Target, a DUF3077 domain-containing protein: MIKPTPNPPISLFTVADHLKTEDLLVNLTETLASAEALMSDFAFELDGAKREGALGVTQLIGLAKLLADRVLESSERLTA

Starting antibody Fv: VH: EVQLQQSGTVLARPGASVKMSCEASGYIVILLWMHWVKQRPGQGLEWIGAIQENLGIRSYIQKFKGKAKLTAVTSTTSVYMELSSLTNEDSAVYYCTLLRRASGVDYWGQGTLVTVSA VL: EIVLTQSPVTLSVTPGDSVSLSCRASRDVRSRFHWFQQTSHESPRLLIKYASELMSGIPSRFSGSGSGTDFTLSINSVETEDFGMYFCQQAIGIQLTFGGGTKLEIK

The predicted pose of the binder on its target:
């Protein structure tokens, strides 16, 4: 595993063009789920309009995950 | 299939420290969060904290700040929890778990029994 | 910290009875809420995710409902394999909490 530079802490994601679409989607949804949870924790430290904005971001991340899940389901049906 | 293997039973005296391990094997998603849960005999589940090694993040519930310390030795396959200043209240089974999965599958270790007695 | 309060603490029933278990959260967790079963000296098992989504392999007699702060786990026609402990969990963030548990036992 290549150690990432300070700016890209996720150098693991720059590897291998041979990963299947399903594997990429699984990692995408896990990444989105993590971001959603982290943002939710952060939102609970805020109040007022800032809290509302942070919770809005968590909802947008959740929607992105839902869309990725739907693409993964469609891919599995087509290959089944 | 992911499997979580935990270290064996620990017998300890009050005031000592214990360090237990959890090793994941099988298919590993890059951004895994390893959670730790305490269960005293005949009682409920109590969340201790979680670690994400790649992001360098460790999160603890307030009760366990200073009591539990989560660390990892290698990327995301092995994590450790150290409990310090043990008392009888620390006698419990401690589970590691992947409680949240994008695929909707959870994984639990078999538990590590810690017994603290004089 | 988000506190989950489960009720009842113990529920004694005869196989074939239908039951409901309650869990209340101290703040809005939307549907980031899960139910676990522990029917032996084994690790807990996820039954229902996101308040109402039944996990693969879990019998359809189990169902979940609710959102926000009030959640219910229902078992329609309890079978002998269902006796044990049931825990609710909130997972809106990284910091998770569990309810105190409900023991489902044979009358």
């Amino acid at each position: 595993m290549i150690k990432p530079t300070p700016n890209p802490p996720i150098s693991l994601f720059t590897v291998a063009d041979h990963l299947k679409t399903e594997d990429l989607l699984v990692n995408l949804t896990e990444t989105l789920a993590s971001a959603e949870a982290l943002m939710s924790d952060f939102a609970f430290e805020l109040d007022g309009a800032k809290r509302e904005g942070a919770l809005g971001v968590t909802q947008l991340i959740g929607l992105a995950k839902l869309l990725a899940d739907r693409v993964l389901e469609s891919s599995e049906r087509l290959t089944a | 299939e992911v499997q979580l293997q935990q270290s064996g039973t620990v017998l300890a005296r009050p005031g000592a420290s214990v360090k237990m391990s959890c090793e994941a094997s099988g298919y590993i998603v890059i951004l895994l969060w390893m959670h730790w849960v305490k269960q005293r005999p005949g009682q409920g589940l109590e969340w201790i904290g979680a670690i994400q090694e790649n992001l360098g993040i460790r999160s603890y519930i307030q009760k366990f700040k200073g009591k539990a310390k989560l660390t990892a030795v290698t990327s995301t396959t092995s994590v450790y929890m150290e409990l310090s200043s043990l008392t009888n209240e620390d006698s419990a089974v401690y589970y590691c778990t992947l409680l949240r999965r994008a695929s909707g599958v959870d994984y639990w270790g078999q538990g590590t029994l810690v017994t603290v007695s004089a | 910290e988000i506190v989950l309060t489960q009720s009842p603490v113990t529920l004694s029933v005869t196989p074939g009875d239908s039951v409901s278990l309650s869990c209340r959260a101290s703040r809005d967790v939307r549907s980031r809420f899960h139910w676990f079963q522990q029917t032996s000296h084994e690790s807990p098992r996820l039954l229902i995710k996101y308040a109402s989504e039944l996990m693969s392999g879990i019998p359809s007699r189990f169902s979940g409902s609710g959102s926000g702060t009030d959640f219910t786990l229902s078992i329609n026609s309890v079978e002998t394999e269902d006796f044990g402990m049931y825990f609710c969990q909130q997972a809106i963030g990284i910091q998770l909490t569990f309810g105190g548990g409900t023991k489902l036992e044979i009358k």

The site is mostly helical. The heavy chain starts against target Phe13 and the stretch from Asn27 to Leu38, and the light chain against Glu36 to Phe44, near Arg51. Numbering is sequential along each chain. All structures and outcomes here are computed; none has been measured.

## Trial 1

Q: Are heavy-chain Tyr27 to Leu and light-chain Tyr50 to Ile worth making?

A: Not for binding; little change is expected. The tyrosines only graze target Asp23 and Lys65, and their replacements find no steady partner. The starting design stays.

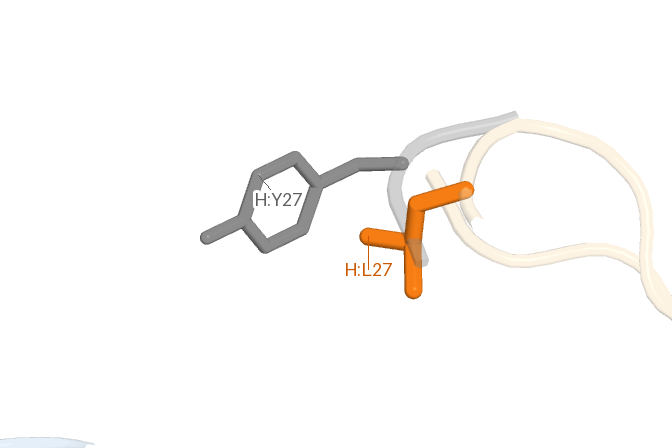
Heavy-chain Tyr27 to Leu, with old side chains gray, new ones orange and target residues blue throughout, though none is close enough to draw here. Each close-up shows one of several predicted models, with close polar atoms joined by dashes; the text counts only contacts that most of the models share.

## Trial 2

Q: Does heavy-chain Arg100 to Asn with light-chain Ile94 to Asn make a poorer binder?

A: Yes, a far poorer one is predicted, with no reliable pose. Arg100 only skims target Glu30, but Ile94 rests on Ala37 and Leu38, a hydrophobic patch that polar Asn probably suits badly.

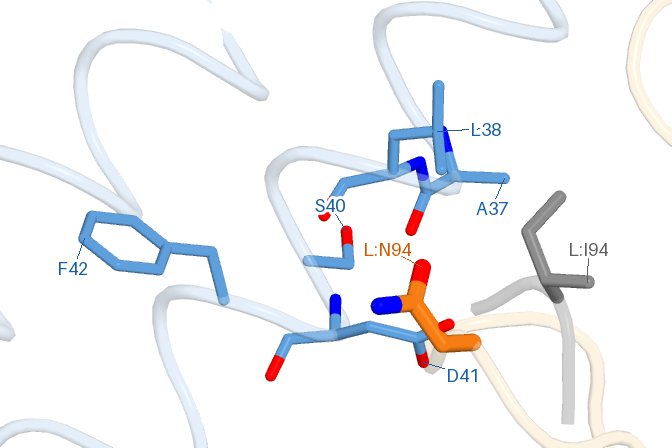
Light-chain Ile94 to Asn, overlaid on the earlier pose near target Ala37, Leu38 and Asp41.

## Trial 3

Q: Would you expect heavy-chain Ile30 to Phe and Ala102 to Pro to destabilise the complex?

A: No, predicted stability is about the same. Phe30 keeps target Asn27 but loses Phe13. Pro102 still lies against target Thr29 and Glu30 but, lacking a backbone NH, drops the hydrogen bond to Glu30.

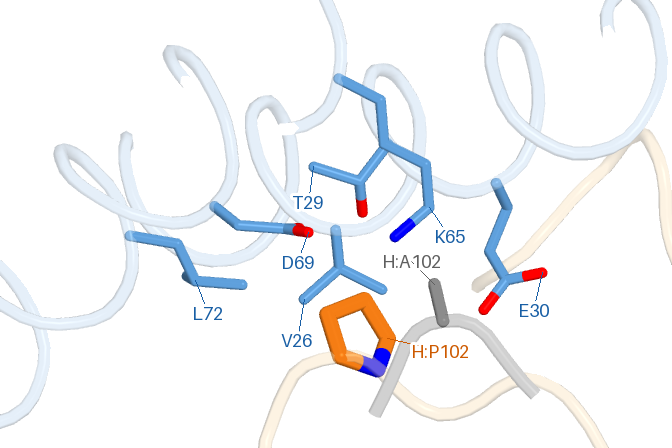
Heavy-chain Ala102 to Pro near target Thr29 and Glu30.

## Trial 4

Q: Is binding worse or better with heavy-chain Ile57 to Ala and Ala102 to Asp?

A: Neither, by prediction. Ala57 gives up target Leu38, while Asp102 keeps alanine's contacts despite its like charge beside target Glu30. Both positions seem tolerant.

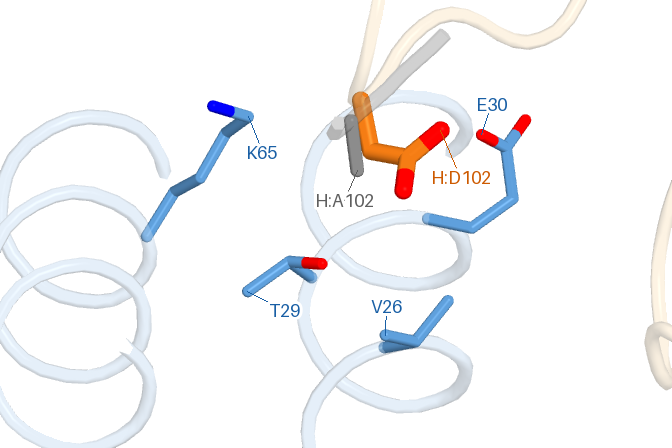
Heavy-chain Ala102 to Asp near target Thr29 and Glu30.

## Trial 5

Q: Is it worth changing heavy-chain Arg101 to Lys and light-chain Arg27 to Glu?

A: Probably, yes: a gain in binding is predicted. Lys101 turns a glancing contact with target Glu30 into a backbone hydrogen bond and reaches Ala33. Glu27 stays against target Phe44 and replaces repulsion from Arg51 with a salt bridge. Either could help, and both enter the running best.

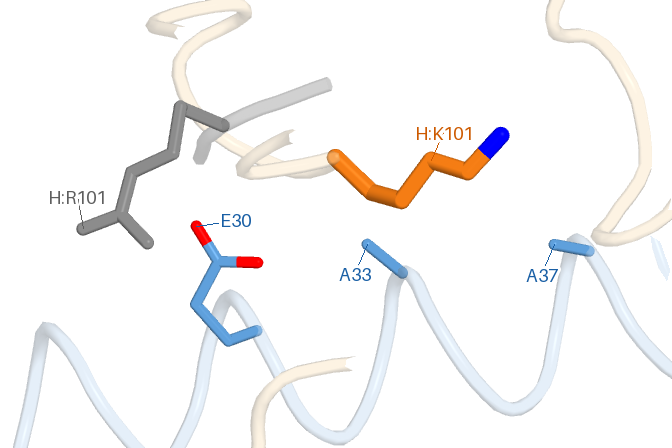
Heavy-chain Arg101 to Lys near target Glu30, Ala33 and Ala37.

## Trial 6

Q: Does heavy-chain Asn54 to Phe with Ser103 to Gly give a poorer binder?

A: Yes, in the model. Phe54 finds target Pro9 and Leu12, while Gly103, like serine, makes only fleeting contact. The pose shifts, and heavy-chain Arg100 loses its salt bridge to target Glu30, perhaps outweighing the new packing.

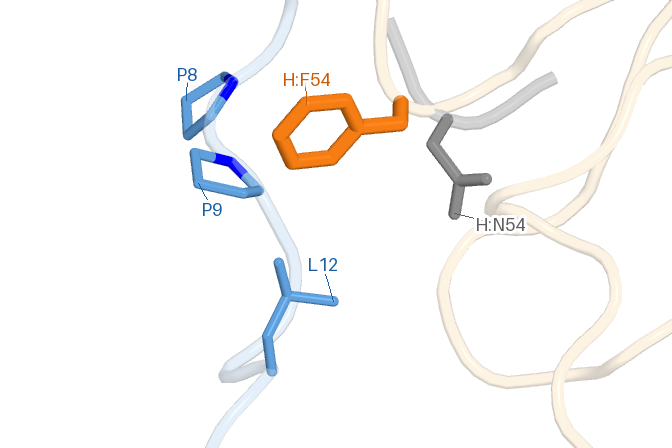
Heavy-chain Asn54 to Phe near target Pro8, Pro9 and Leu12.

## Trial 7

Q: Would light-chain Ile92 to Tyr and Gln95 to His destabilise the complex?

A: Yes, severe destabilisation is predicted, leaving no trustworthy pose. Ile92 sits against target Phe44, and Gln95 makes a backbone hydrogen bond to Asp41. Rigid rings may fit poorly here.

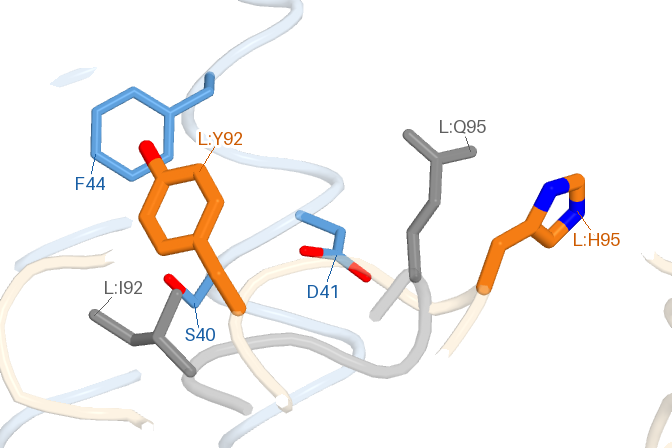
Light-chain Ile92 to Tyr and Gln95 to His near target Ser40, Asp41 and Phe44.

## Trial 8

Q: Is binding worse or better with heavy-chain Trp33 to Thr and Arg100 to Lys?

A: Far worse, by prediction, and the pose is uncertain. Trp33 hydrogen-bonds to target Ser34 and covers Leu38, a span Thr probably cannot match. Lys keeps the charge Arg100 offers target Glu30, but not its forked tip. Either loss could matter.

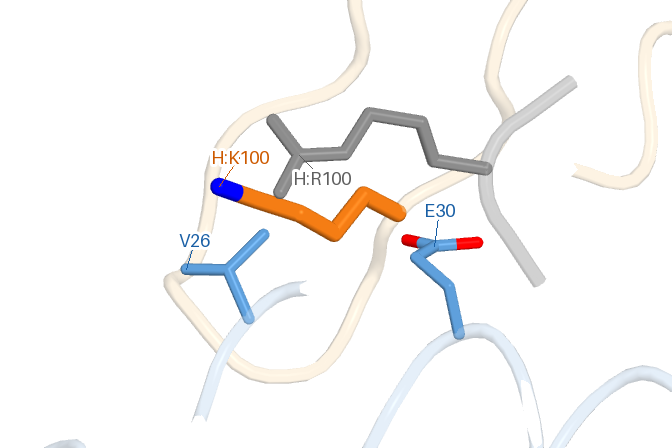
Heavy-chain Arg100 to Lys near target Val26 and Glu30.

## Trial 9

Q: Are heavy-chain Ile30 to Phe and Ser103 to Arg worth making?

A: Probably; stronger binding is predicted. In a shifted pose, Phe30 meets target Asn27, where Ile30 had come to merely brush Leu12. Arg103 forms salt bridges with target Glu22 and Glu76, which serine did not reach. Phe30 also appeared in neutral trial 3, hinting that arginine matters more. Both join the running best.

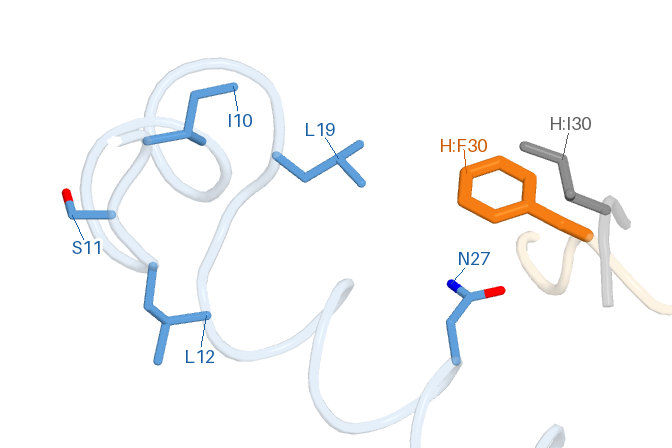
Heavy-chain Ile30 to Phe near target Leu12, Leu19 and Asn27.

## Trial 10

Q: Do heavy-chain Tyr27 to Thr, Phe30 to Tyr and Arg103 to Lys, with light-chain Asp28 to Tyr, make a poorer binder?

A: Yes, according to the prediction. The pose moves, Tyr30 trades target Asn27 for Asn7, and Lys103 holds Glu76 but not Glu22. Thr27 and Tyr28 lose what were only faint contacts. No single cause stands out.

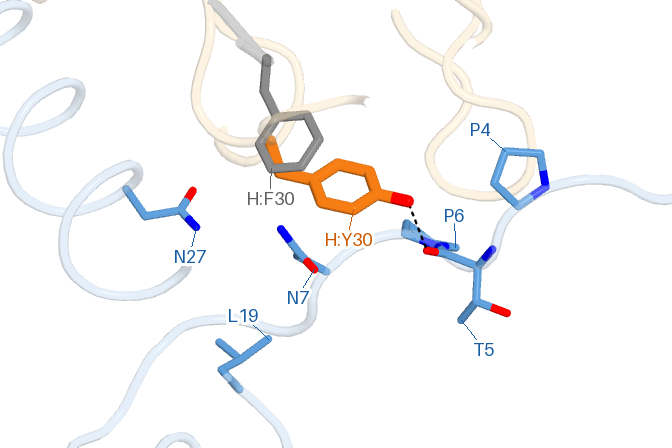
Heavy-chain Phe30 to Tyr near target Asn7, Leu19 and Asn27.

## Trial 11

Q: Would heavy-chain Val29 to Tyr and Lys101 to Arg, with light-chain Arg32 to Tyr and Gln95 to Lys, destabilise the complex?

A: No, the model suggests they stabilise it. Tyr29 reaches target Val26, where valine had no steady contact. Arg101 swaps lysine's salt bridge to target Glu30 for a backbone hydrogen bond and lies along Ala33 and Ala37; as the pose shifts, heavy-chain Arg100 takes over that bridge.

Light-chain Tyr32 replaces a salt bridge to target Glu36 with packing and hydrogen-bonds to both Glu36 and Lys65, since its hydroxyl can donate and accept. Lys95 keeps the backbone bond to target Asp41 and adds packing. All four enter the running best, with no way to divide the credit.

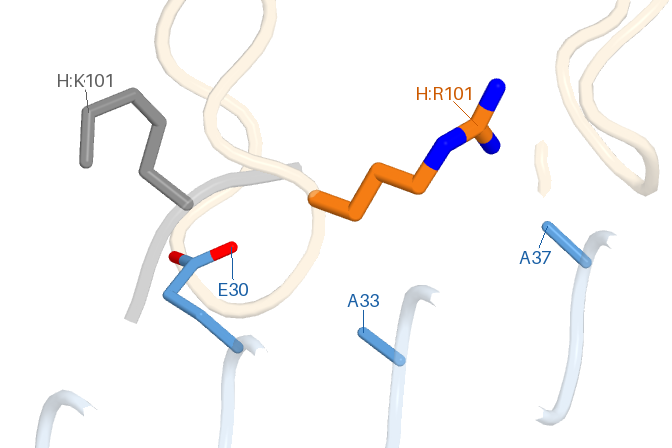
Heavy-chain Lys101 to Arg near target Glu30, Ala33 and Ala37.

## Trial 12

Q: Is binding worse or better with light-chain Arg30 to His and Tyr32 to His?

A: Worse, as modelled. The pose shifts, His30 loses the salt bridge to target Glu36, and His32 loses both of tyrosine's hydrogen bonds. Shorter and mostly uncharged, histidine seems ill suited to either job.

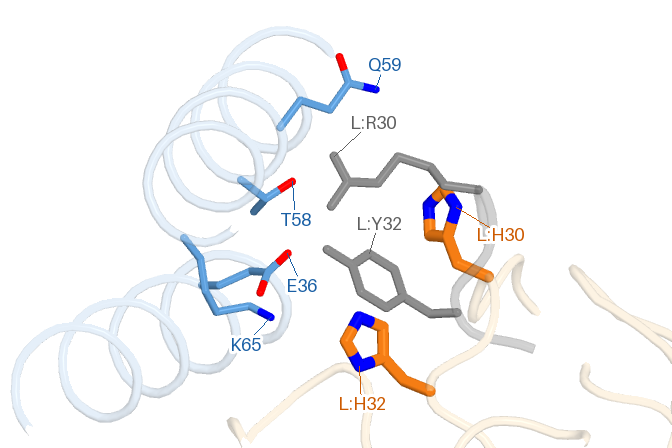
Light-chain Arg30 to His and Tyr32 to His near target Glu36 and Lys65.

## Trial 13

Q: Are heavy-chain Leu32 to Glu, Asn54 to Ser and Leu55 to Phe, with light-chain Gly93 to Glu, worth making?

A: Probably not; predicted binding falls steeply and no convincing pose emerges. Leu32 lies against target Glu30 and Gly93 is close to Asp41, so both new glutamates risk repulsion. Asn54 and Leu55 only graze target Phe13.

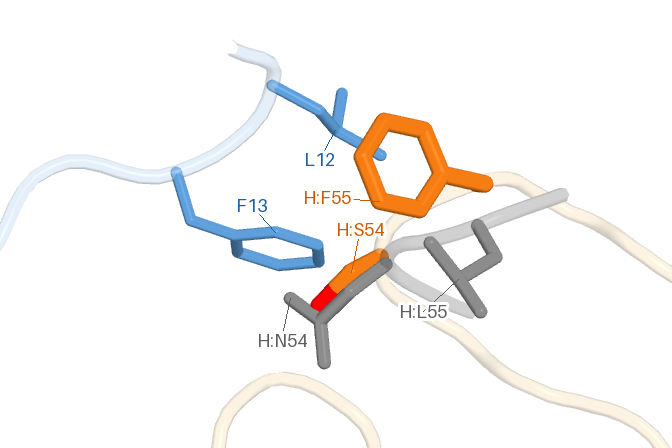
Heavy-chain Asn54 to Ser and Leu55 to Phe, overlaid on the earlier pose near target Leu12 and Phe13.

## Trial 14

Q: Do heavy-chain Asn54 to Tyr and Leu55 to Ala, with light-chain Tyr32 to Lys and Ile92 to Leu, give a poorer binder?

A: Yes, a poorer one is expected. The pose shifts, and the heavy-chain pair loses its faint contact with target Phe13. Lys32 hardly reaches target Glu36, so charge alone seems no substitute for tyrosine. Leu92 keeps target Phe44 but loses the backbone bond to Ser40.

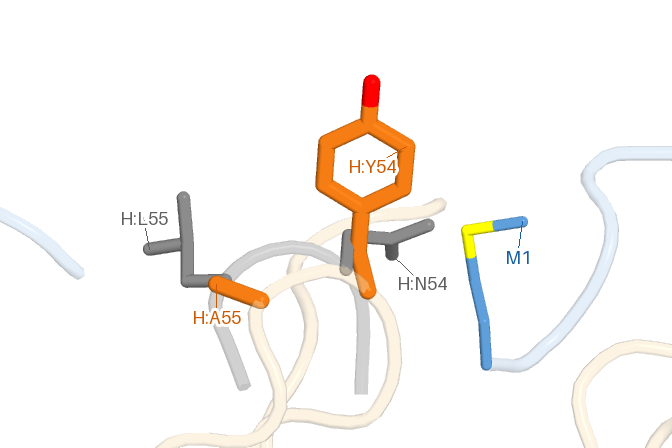
Heavy-chain Asn54 to Tyr and Leu55 to Ala near target Met1, with the old binder overlaid on the new pose.

## Trial 15

Q: Would light-chain Glu27 to Arg and Ile92 to Leu destabilise the complex?

A: Yes, destabilisation is predicted. Both still touch target Phe44, but Arg27 forfeits the Arg51 salt bridge and Leu92 the Ser40 bond. That bond also vanished in trials 1 and 4 at no evident cost, making the charge reversal the likelier cause.

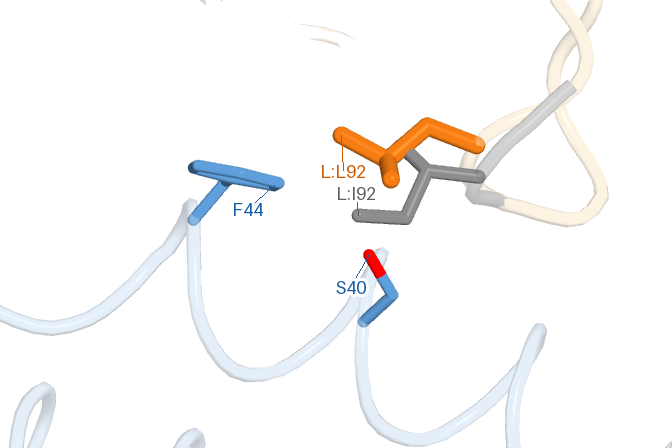
Light-chain Ile92 to Leu near target Ser40 and Phe44.

## What this target wants

The best design comes from trial 11. Its predicted binding is far better than the start's, with moderate confidence in the interface.

Final sequence: VH: EVQLQQSGTVLARPGASVKMSCEASGYIYFLLWMHWVKQRPGQGLEWIGAIQENLGIRSYIQKFKGKAKLTAVTSTTSVYMELSSLTNEDSAVYYCTLLRRARGVDYWGQGTLVTVSA VL: EIVLTQSPVTLSVTPGDSVSLSCRASEDVRSYFHWFQQTSHESPRLLIKYASELMSGIPSRFSGSGSGTDFTLSINSVETEDFGMYFCQQAIGIKLTFGGGTKLEIK

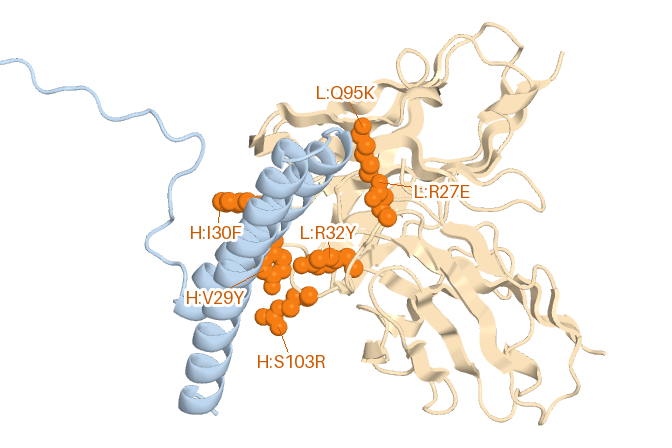
The final complex, with the target pale blue, the binder pale orange and side chains changed from the start as orange spheres.

The predictions favor positive charge toward the target's acids: heavy-chain Arg100 at Glu30, light-chain Arg30 at Glu36, and possibly heavy-chain Arg103. They also favor an acid at light-chain 27, facing target Arg51, and tyrosine at light-chain 32, linking target Glu36 and Lys65.

Hydrophobic packing carries much of the rest: heavy-chain Tyr29 on target Val26, heavy-chain Leu31 on Phe13, heavy-chain Trp33 and light-chain Ile94 on Leu38, and light-chain Ile92 on Phe44. Long basic side chains at heavy-chain 101 and light-chain 95 lie along the target helix.

The predictions argue against replacing heavy-chain Trp33 or Arg100, putting rings at light-chain 92 and 95 or a polar residue at 94, and adding acids at heavy-chain 32 or light-chain 93. Every mutation was tested alongside others, so each of these preferences remains an inference.